Nanobody replacements at the surface of a Halomonadaceae amidohydrolase-related protein

The target, an amidohydrolase-related domain-containing protein from Halomonadaceae: MSKIVDAHAHVFTHQCQFANNPRHCPSYEAPLTTYLDLLDRWGIAHGVLVQPSFLGTHNDYLMECLRRHPKRLRGVAVLDPRVDDDELDEMETLGIQGSRLNWIGRTVDALQASQWRDLFCRLESRRWHVEIQAEGNTLLSILDLLAQWELDLVIDHFGRPKDNAWRDPVIDRLCEGKESQRYWVKCSAPYRSQGDGLSDVSKRLLESLGPHRLMWGSDWPWTEHEHLYSYEKALHDIGQWIPESELEQVTSETARRFYGFDG

The starting binder, a nanobody (VHH) of 118 residues: QVKLEESGGGLVQAGGSLRLSCAASGRTSSIYWMGWFRQTPGKERELVAAINFGLDTTHYADSVKGRFTISRDNAKSTVYLQMNSLKPEDTAVYYCAALDLRTMKFYWGPGTQVTVSS

Structure prediction before any mutation:
């Protein structure tokens, strides 16, 4: 029996410290206890908590959650590029081995600053991955920049394609680029992409990267889209995007190996 | 593929009990999750109880904890919902659901009406 992994979800409470001027700030809470109830409700074995963008670099709640459930949970932080090594060491012991870049509506030039380049060197040395929420030409530029380091790159939400699966420049890059062997794709959050072509995107990604490079995530609690989605819908959608023969790999084995749940 | 049939619904007085049954037939060997949902008119279905066969675990909505019990007949692909201390608020159409975790396909029964009179 496969142990299903939810490779992408967010937790937060009103007691968390929020970033300055976030693009969106939810009026509700999504505490760990509610998330664990969802996992238990649907028989999901593991979860990967990703620091939400509106909490910025204040990863305290994420780390608290991982400390409470070290066998069940792993994490992806959002880092200040000046984060010290002692803090990275603590995060690593708690099950964080990745950092997320939230680059929707931001210029890639900011990532060329010396402190960011230093951070990428430190992440490379630790064998931490970089997870990227970006789209279009910004995503392509980030992939070009990060090719300078030997980093595993996790692409959020199919790469947020804007066009047909066979014409989208991001999908072309993920499938046909020289660095495609460094890419992992989270199959999640269809409401964050334009159009209904994700089954075709999935087919193309499966043919090029293979199912061992794809992993499912719920994107709970679906910020800004709560009325459109549910955990049940997330489970249903992965079954629509991935052929039956590949589902165990995409919903379980890929994330178990990538995040070290095999124990 | 998989067909679900509920039975055991009906009319009961508050404080009474009912036992719902859901028989699964067809290709059931990969069904590792079954649950009961309920729905009142104008509202979305809500999960009432679930059972995971592989983890041998159960889960209950807070509104029914201590009153409802989900169970399984391991020799048959049948799950039960024992509903005790029923309240008028429990009135709903109860649906059995199964999730094939190998394919992520959901299967739903046609539903059975439970009515709790005061």
């Amino acid at each position: 029996m496969s142990k299903i992994v939810d490779a992408h979800a967010h937790v937060f409470t009103h007691q968390c410290q929020f970033a300055n001027n976030p693009r969106h700030c939810p009026s509700y809470e999504a505490p760990l206890t509610t998330y664990l109830d969802l996992l238990d409700r649907w028989g999901i074995a593991h979860g990967v908590l990703v620091q939400p963008s509106f909490l910025g670099t204040h990863n305290d709640y994420l780390m608290e959650c991982l400390r409470r459930h070290p066998k069940r949970l792993r994490g992806v932080a959002v880092l200040d590029p000046r984060v010290d090594d002692d803090e990275l060491d603590e995060m690593e012991t708690l099950g964080i081995q990745g950092s997320r870049l939230n680059w929707i509506g931001r210029t890639v030039d900011a990532l060329q600053a010396s402190q960011w380049r230093d951070l990428f060197c430190r992440l490379e040395s630790r064998r931490w991955h970089v997870e990227i929420q970006a789209e279009g030409n910004t995503l392509l530029s980030i992939l070009d920049l990060l090719a300078q380091w030997e980093l595993d790159l996790v692409i959020d939400h199919f790469g947020r394609p804007k066009d047909n699966a066979w014409r989208d420049p991001v999908i072309d890059r993920l499938c046909e680029g020289k660095e495609s062997q460094r890419y992992w794709v989270k199959c999640s959050a269809p409401y964050r992409s334009q159009g209904d072509g994700l089954s075709d995107v999935s087919k193309r990604l499966l043919e090029s990267l293979g199912p061992h490079r794809l992993m499912w995530g719920s994107d709970w609690p679906w910020t800004e889209h709560e009325h459109l989605y549910s955990y049940e819908k997330a489970l249903h959608d992965i079954g629509q995007w991935i052929p039956e023969s590949e589902l165990e790999q995409v919903t379980s084995e890929t994330a178990r190996r990538f995040y070290g749940f095999d124990g | 593929q998989v067909k679900l049939e509920e039975s055991g619904g009906g009319l009961v007085q508050a404080g009474g009990s009912l036992r719902l049954s859901c028989a699964a037939s067809g290709r059931t060997s990969s069904i590792y999750w079954m649950g009961w949902f309920r729905q009142t008119p104008g509202k979305e279905r809500e999960l009432v109880a679930a059972i995971n066969f592989g983890l041998d675990t159960t889960h209950y909505a807070d509104s029914v904890k201590g009153r409802f019990t989900i169970s399984r007949d391991n020799a048959k692909s049948t799950v039960y919902l024992q509903m005790n201390s029923l309240k008028p608020e429990d009135t709903a159409v109860y649906y059995c659901a199964a999730l094939d975790l190998r394919t992520m396909k959901f299967y739903w029964g046609p539903g059975t009406q439970v009515t709790v009179s005061s």

The site on the target combines the N-terminal residues Met1 to Ile4, a helical stretch from Asp37 to Trp42 with the loop after it, and a largely helical region from Glu232 to Thr251. Residues are numbered sequentially along each chain, without an antibody numbering scheme. All structures and outcomes here are computed, so each verdict comes from a prediction and none from an assay. Each mutant is built on and compared with the reference, meaning the best design so far.

With M104L, in CDR3, predicted binding is weaker. The binder's Met104 lies against target Ile4, Leu235, Gly239 and Thr251. Leucine keeps Gly239 and picks up Leu247 but loses the others, and new CDR2 contacts with target Gly43 and Ala45 do not compensate. A shorter, branched side chain probably spans this mostly nonpolar patch less well.

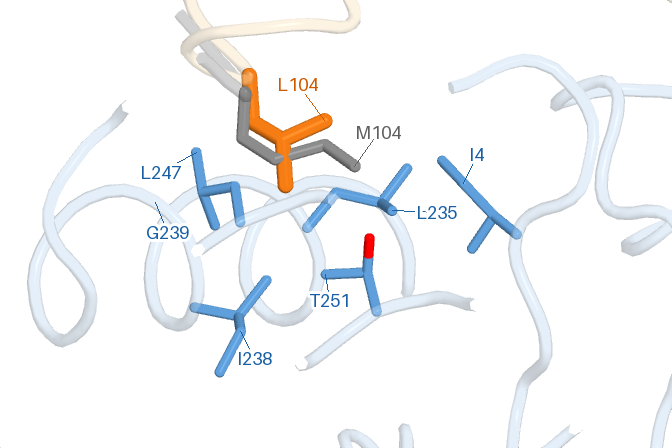
M104L near target Ile4, Leu235, Gly239, Leu247 and Thr251, with the old side chain in gray, the new one in orange and target residues in blue. Dashes in these pictures mark polar contacts in a single prediction; some don't hold up in repeat predictions, and the text doesn't count them.

H59E, in CDR2, is predicted to be harmful. The binder's His59 hydrogen bonds to target Asp37 and rests against Arg41. Glutamate still touches Arg41, but it loses the bond and brings a negative charge close to Asp37 and Asp40. Repulsion between these acids is the likely cost.

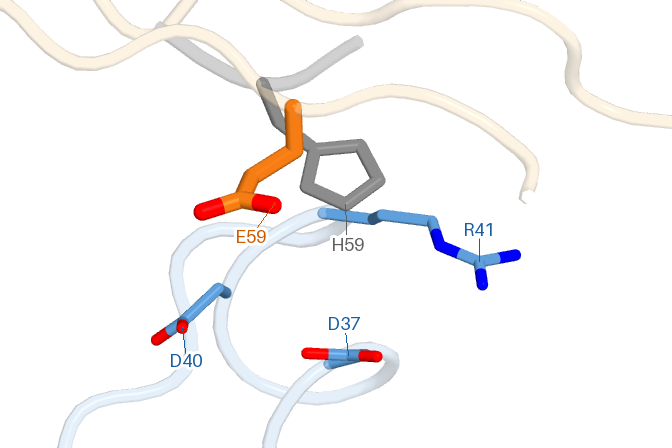
H59E beside target Asp37, Asp40 and Arg41.

For M104Q, the predicted effect is strongly negative. The model cannot place this mutant on the target with confidence, so there are no new contacts to examine. Glutamine is about as long as methionine, which suggests that the trouble is putting a polar amide against target Ile4 and Leu235.

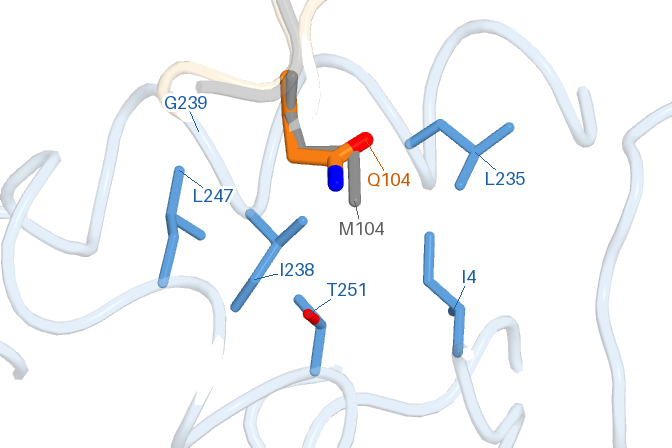
M104Q with target Ile4, Leu235, Ile238, Gly239, Leu247 and Thr251.

F106M, in CDR3, is computed to be favorable, and this mutant becomes the reference. The binder's Phe106 touches target Trp42, Glu232 and His236, while methionine keeps Trp42 and Glu232 and lets go of His236. The contacts alone do not explain the gain, though a flexible nonpolar chain may settle here more easily than a rigid ring.

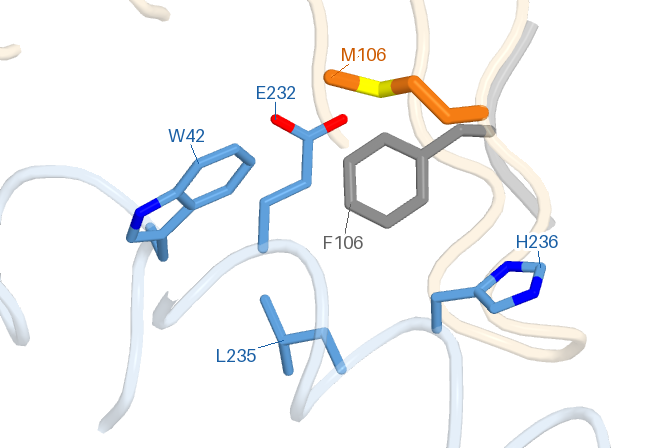
F106M among target Trp42, Glu232, Leu235 and His236.

L99F makes predicted binding much weaker. The binder's Leu99, in CDR3, has no consistent contact with the target at this stage. Phenylalanine reaches target Leu235, and the binder's Met104 gains a contact with Ile238. Those additions do not account for the loss, but the larger ring could be crowding the loop.

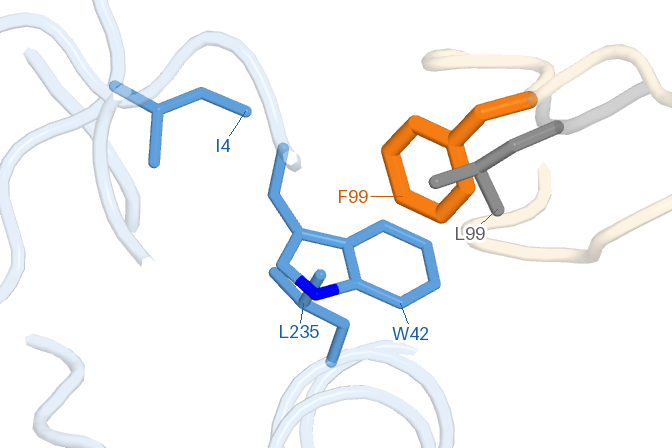
L99F near target Ile4, Trp42 and Leu235.

M104Y is predicted to be very harmful. In the current reference, the binder's Met104 touches target Ile4, Gly239, Leu247 and Thr251. Tyrosine trades Gly239 for Leu235 and Ile238 and even hydrogen bonds to Thr251. That looks attractive on paper, so the likely problem is shape, with a bulky ring fitting poorly where a slender chain sat.

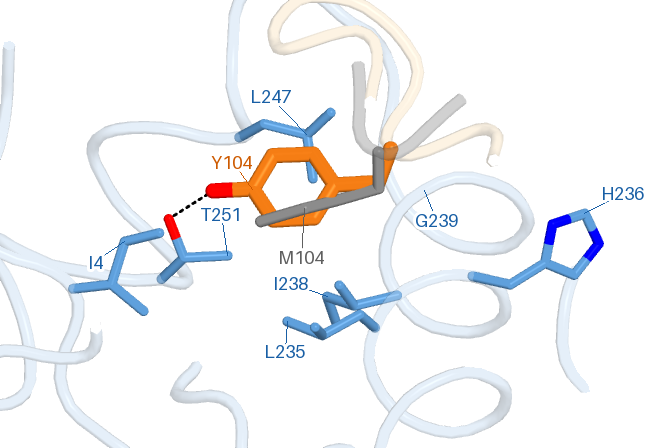
M104Y with target Ile4, Leu235, Ile238, Gly239, Leu247 and Thr251.

With L101I, in CDR3, predicted binding is stronger, and the replacement joins F106M in the reference. Leucine touches target Ile4, and isoleucine adds Ser2. Elsewhere on the binder, Tyr32 meets target Ile4, Leu55 meets Ala45, and Asn52 hydrogen bonds to the backbone of Gly43. Moving the branch point closer to the backbone may help seat the neighboring loops while keeping the position nonpolar.

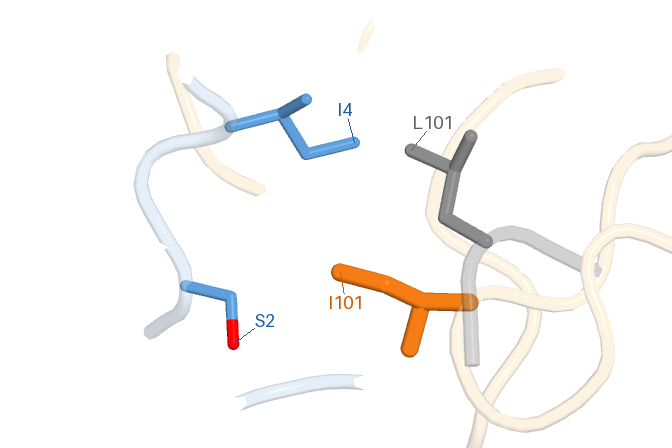
L101I next to target Ser2 and Ile4.

L55K+H59K, both in CDR2, is computed to be highly unfavorable. In the reference, the binder's Leu55 covers target Gly43 and Ala45, while His59 bonds to Asp37 and touches Asp40 and Arg41. The mutant has no reliable modelled position on the target. Lysine may suit the small uncharged residues poorly at 55, or be repelled by Arg41 at 59 despite the nearby acids. Neither replacement is tested alone, so the blame cannot be assigned.

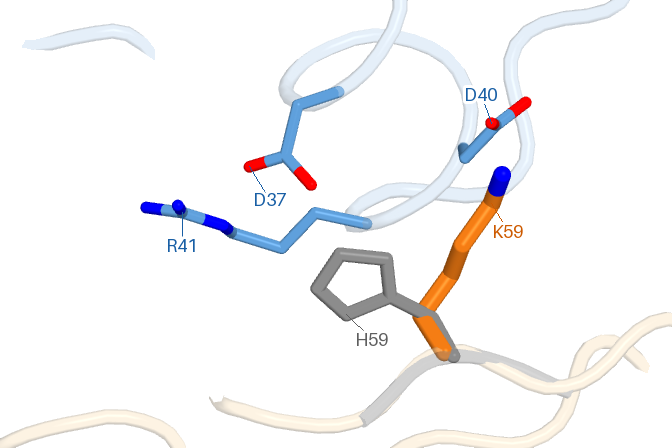
H59K near target Asp37, Asp40 and Arg41, with the mutant laid onto the earlier design's pose.

The predicted effect of M104F is strongly negative. The binder's Met104 now sits against target Ile4, Leu235 and Leu247. Phenylalanine keeps the first two and swaps Leu247 for Ile238 and Thr251, while the binder's Leu55 loses target Ala45. Since phenylalanine and tyrosine both fare badly, the ring itself is a more likely problem than tyrosine's hydroxyl.

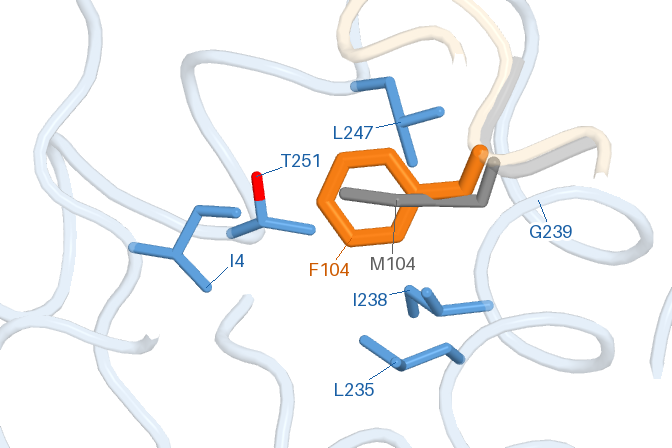
M104F with target Ile4, Leu235, Ile238, Gly239, Leu247 and Thr251.

W33F, in CDR1, is computed to be unfavorable. The binder's Trp33 lies against target Trp42 and hydrogen bonds to the backbone of Arg41. Phenylalanine preserves the aromatic contact but has no ring NH to donate. The missing bond, perhaps along with the smaller ring, is a reasonable explanation.

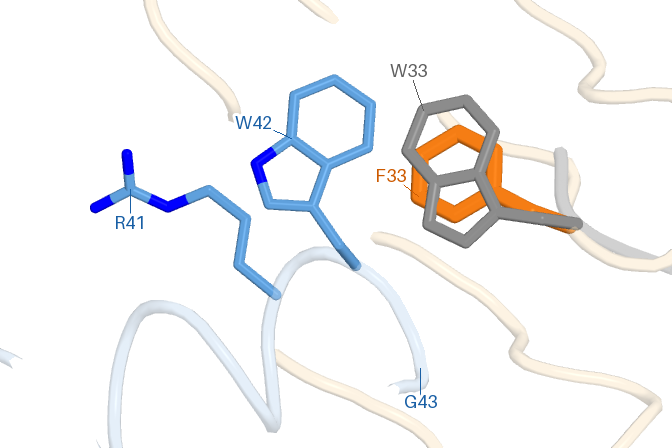
W33F beside target Arg41, Trp42 and Gly43.

With A50G, predicted binding is much weaker. The binder's Ala50, in CDR2, only grazes target Arg41, and glycine makes no lasting contact. So small a change at the interface hardly explains the result. The methyl group may support neighboring binder side chains, or glycine may loosen the strand.

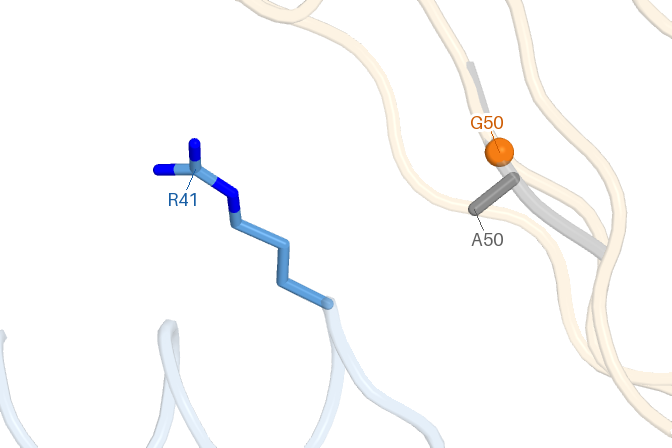
A50G near target Arg41.

M106R is predicted to be very harmful. The binder's Met106 touches both target Trp42 and Glu232. Arginine forms a salt bridge with Glu232 but leaves Trp42, and the binder's Leu55 loses target Gly43. Phenylalanine and methionine both reach Trp42, so nonpolar contact with that ring seems to be worth more than pairing with the acid.

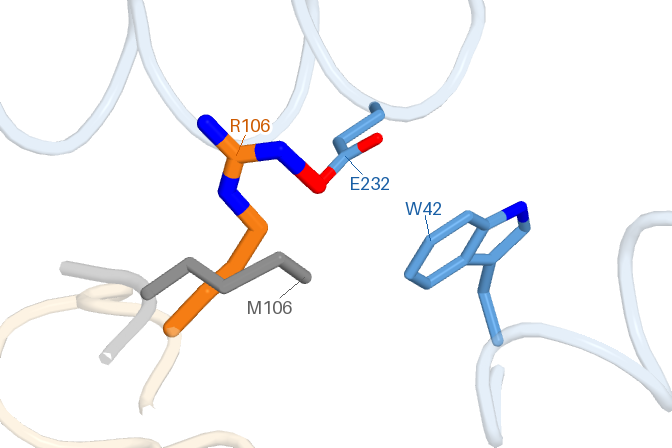
M106R with target Trp42 and Glu232.

H59F is predicted to be harmless but brings no clear gain, so the reference keeps His59. Phenylalanine loses the hydrogen bond to target Asp37 while still resting on Asp40 and Arg41, and the binder's Arg102 gains a salt bridge with target Glu244. The bond to Asp37 therefore looks dispensable, which supports charge as the explanation for H59E.

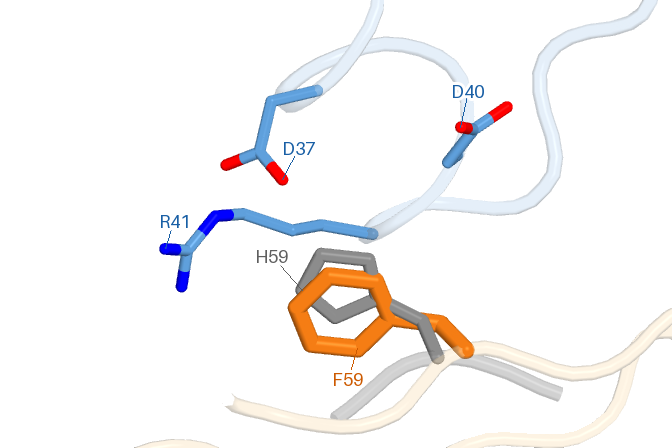
H59F beside target Asp37, Asp40 and Arg41.

For N52S+R102K, predicted binding is much stronger, and both replacements enter the reference. In CDR2, the binder's Asn52 hydrogen bonds to the backbone of target Gly43, whereas serine only brushes that residue. In CDR3, lysine touches target Glu244 just as arginine does. The new contacts appear elsewhere, with the binder's Tyr32 and Ile101 reaching target Met1 and Ile101 also reaching Glu248. The smaller side chains may let the loops settle differently, but neither replacement can be credited alone.

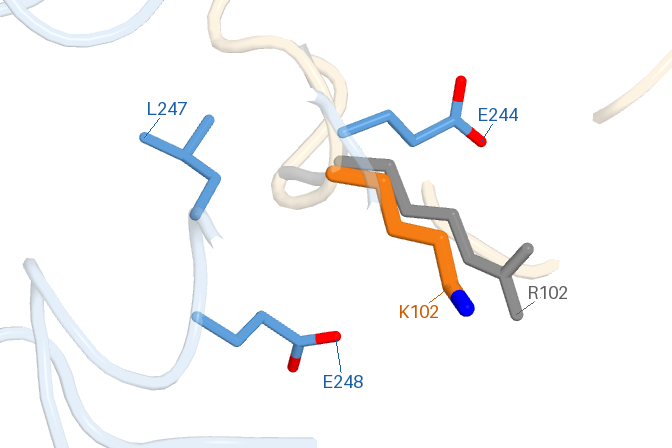
R102K near target Glu244, Leu247 and Glu248.

R27L, in CDR1, has a negative predicted effect. The binder's Arg27 forms a salt bridge with target Glu244, while leucine makes no steady contact. The binder's Met104 gains target Gly239, but Ile101 loses Glu248. A long, positively charged side chain appears useful on this acidic edge of the site.

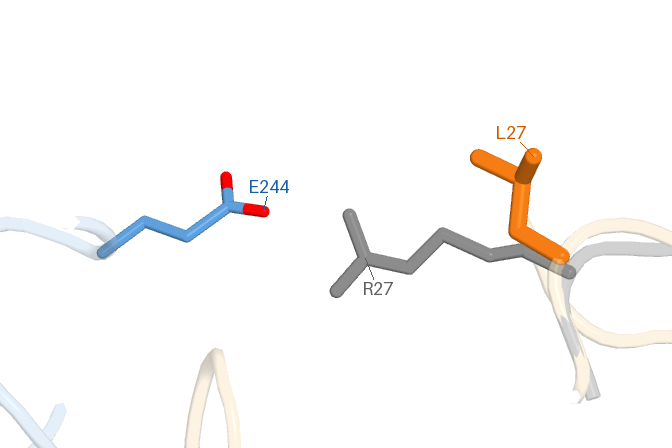
R27L with target Glu244.

I31S, also in CDR1, is computed to be unfavorable. Isoleucine and serine both make only glancing contact with target Met1. The binder's Tyr32 gains a hydrogen bond to the backbone of target Ile4, while Ile101 loses Met1. The cause is unclear, though Ile31 may help organize the binder's nonpolar surface facing the target's N-terminus.

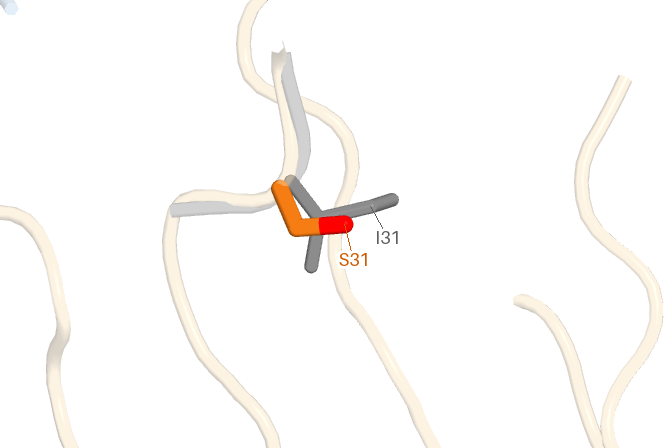
I31S, with no target residue close enough to be drawn.

The best design overall carries N52S+L101I+R102K+F106M. Its predicted binding is much stronger than that of the starting nanobody, and its interface is modelled with confidence.

Its sequence: QVKLEESGGGLVQAGGSLRLSCAASGRTSSIYWMGWFRQTPGKERELVAAISFGLDTTHYADSVKGRFTISRDNAKSTVYLQMNSLKPEDTAVYYCAALDIKTMKMYWGPGTQVTVSS

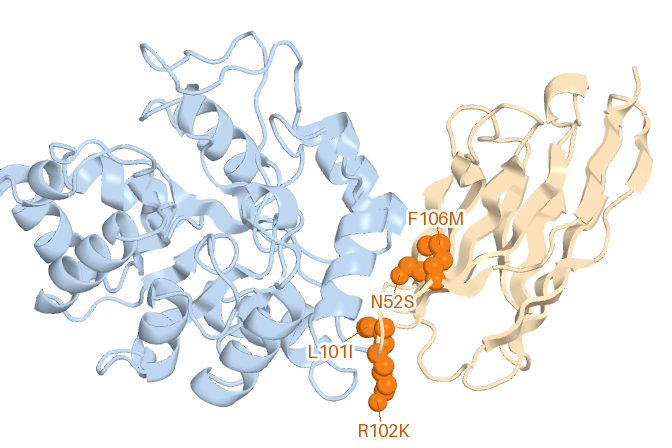
The whole final complex, with the target in pale blue, the binder in pale orange and the side chains that differ from the start as orange spheres.

For this target, the predictions favor nonpolar CDR3 side chains of the proper shape. Binder position 104 does best with methionine against target Ile4, Leu235 and Leu247, ahead of branched, polar or aromatic alternatives. Position 106 prefers methionine reaching target Trp42 and Glu232, and position 101 prefers isoleucine along the target's N-terminus, where the binder's Tyr32 also lies. Leucine at 99, which touches target Trp42 in the final model, is preferred to phenylalanine.

Around that core, the predictions favor tryptophan at binder position 33, for its contact with target Trp42 and its bond to the Arg41 backbone, and a neutral ring such as histidine or phenylalanine at 59. Leu55 stays over target Gly43 and Ala45, and Arg27 supplies a positive charge for target Glu244. Ser52 and Lys102 are supported only as a pair. Ala50 and Ile31 are worth keeping even though they hardly touch the target.

The computed results argue against an acid facing target Asp37 and Asp40, lysines at binder positions 55 and 59 together, and large rings at 99 or 104. They also argue against giving up nonpolar fit to collect a polar contact, since both the new hydrogen bond at 104 and the new salt bridge at 106 come with much weaker predicted binding.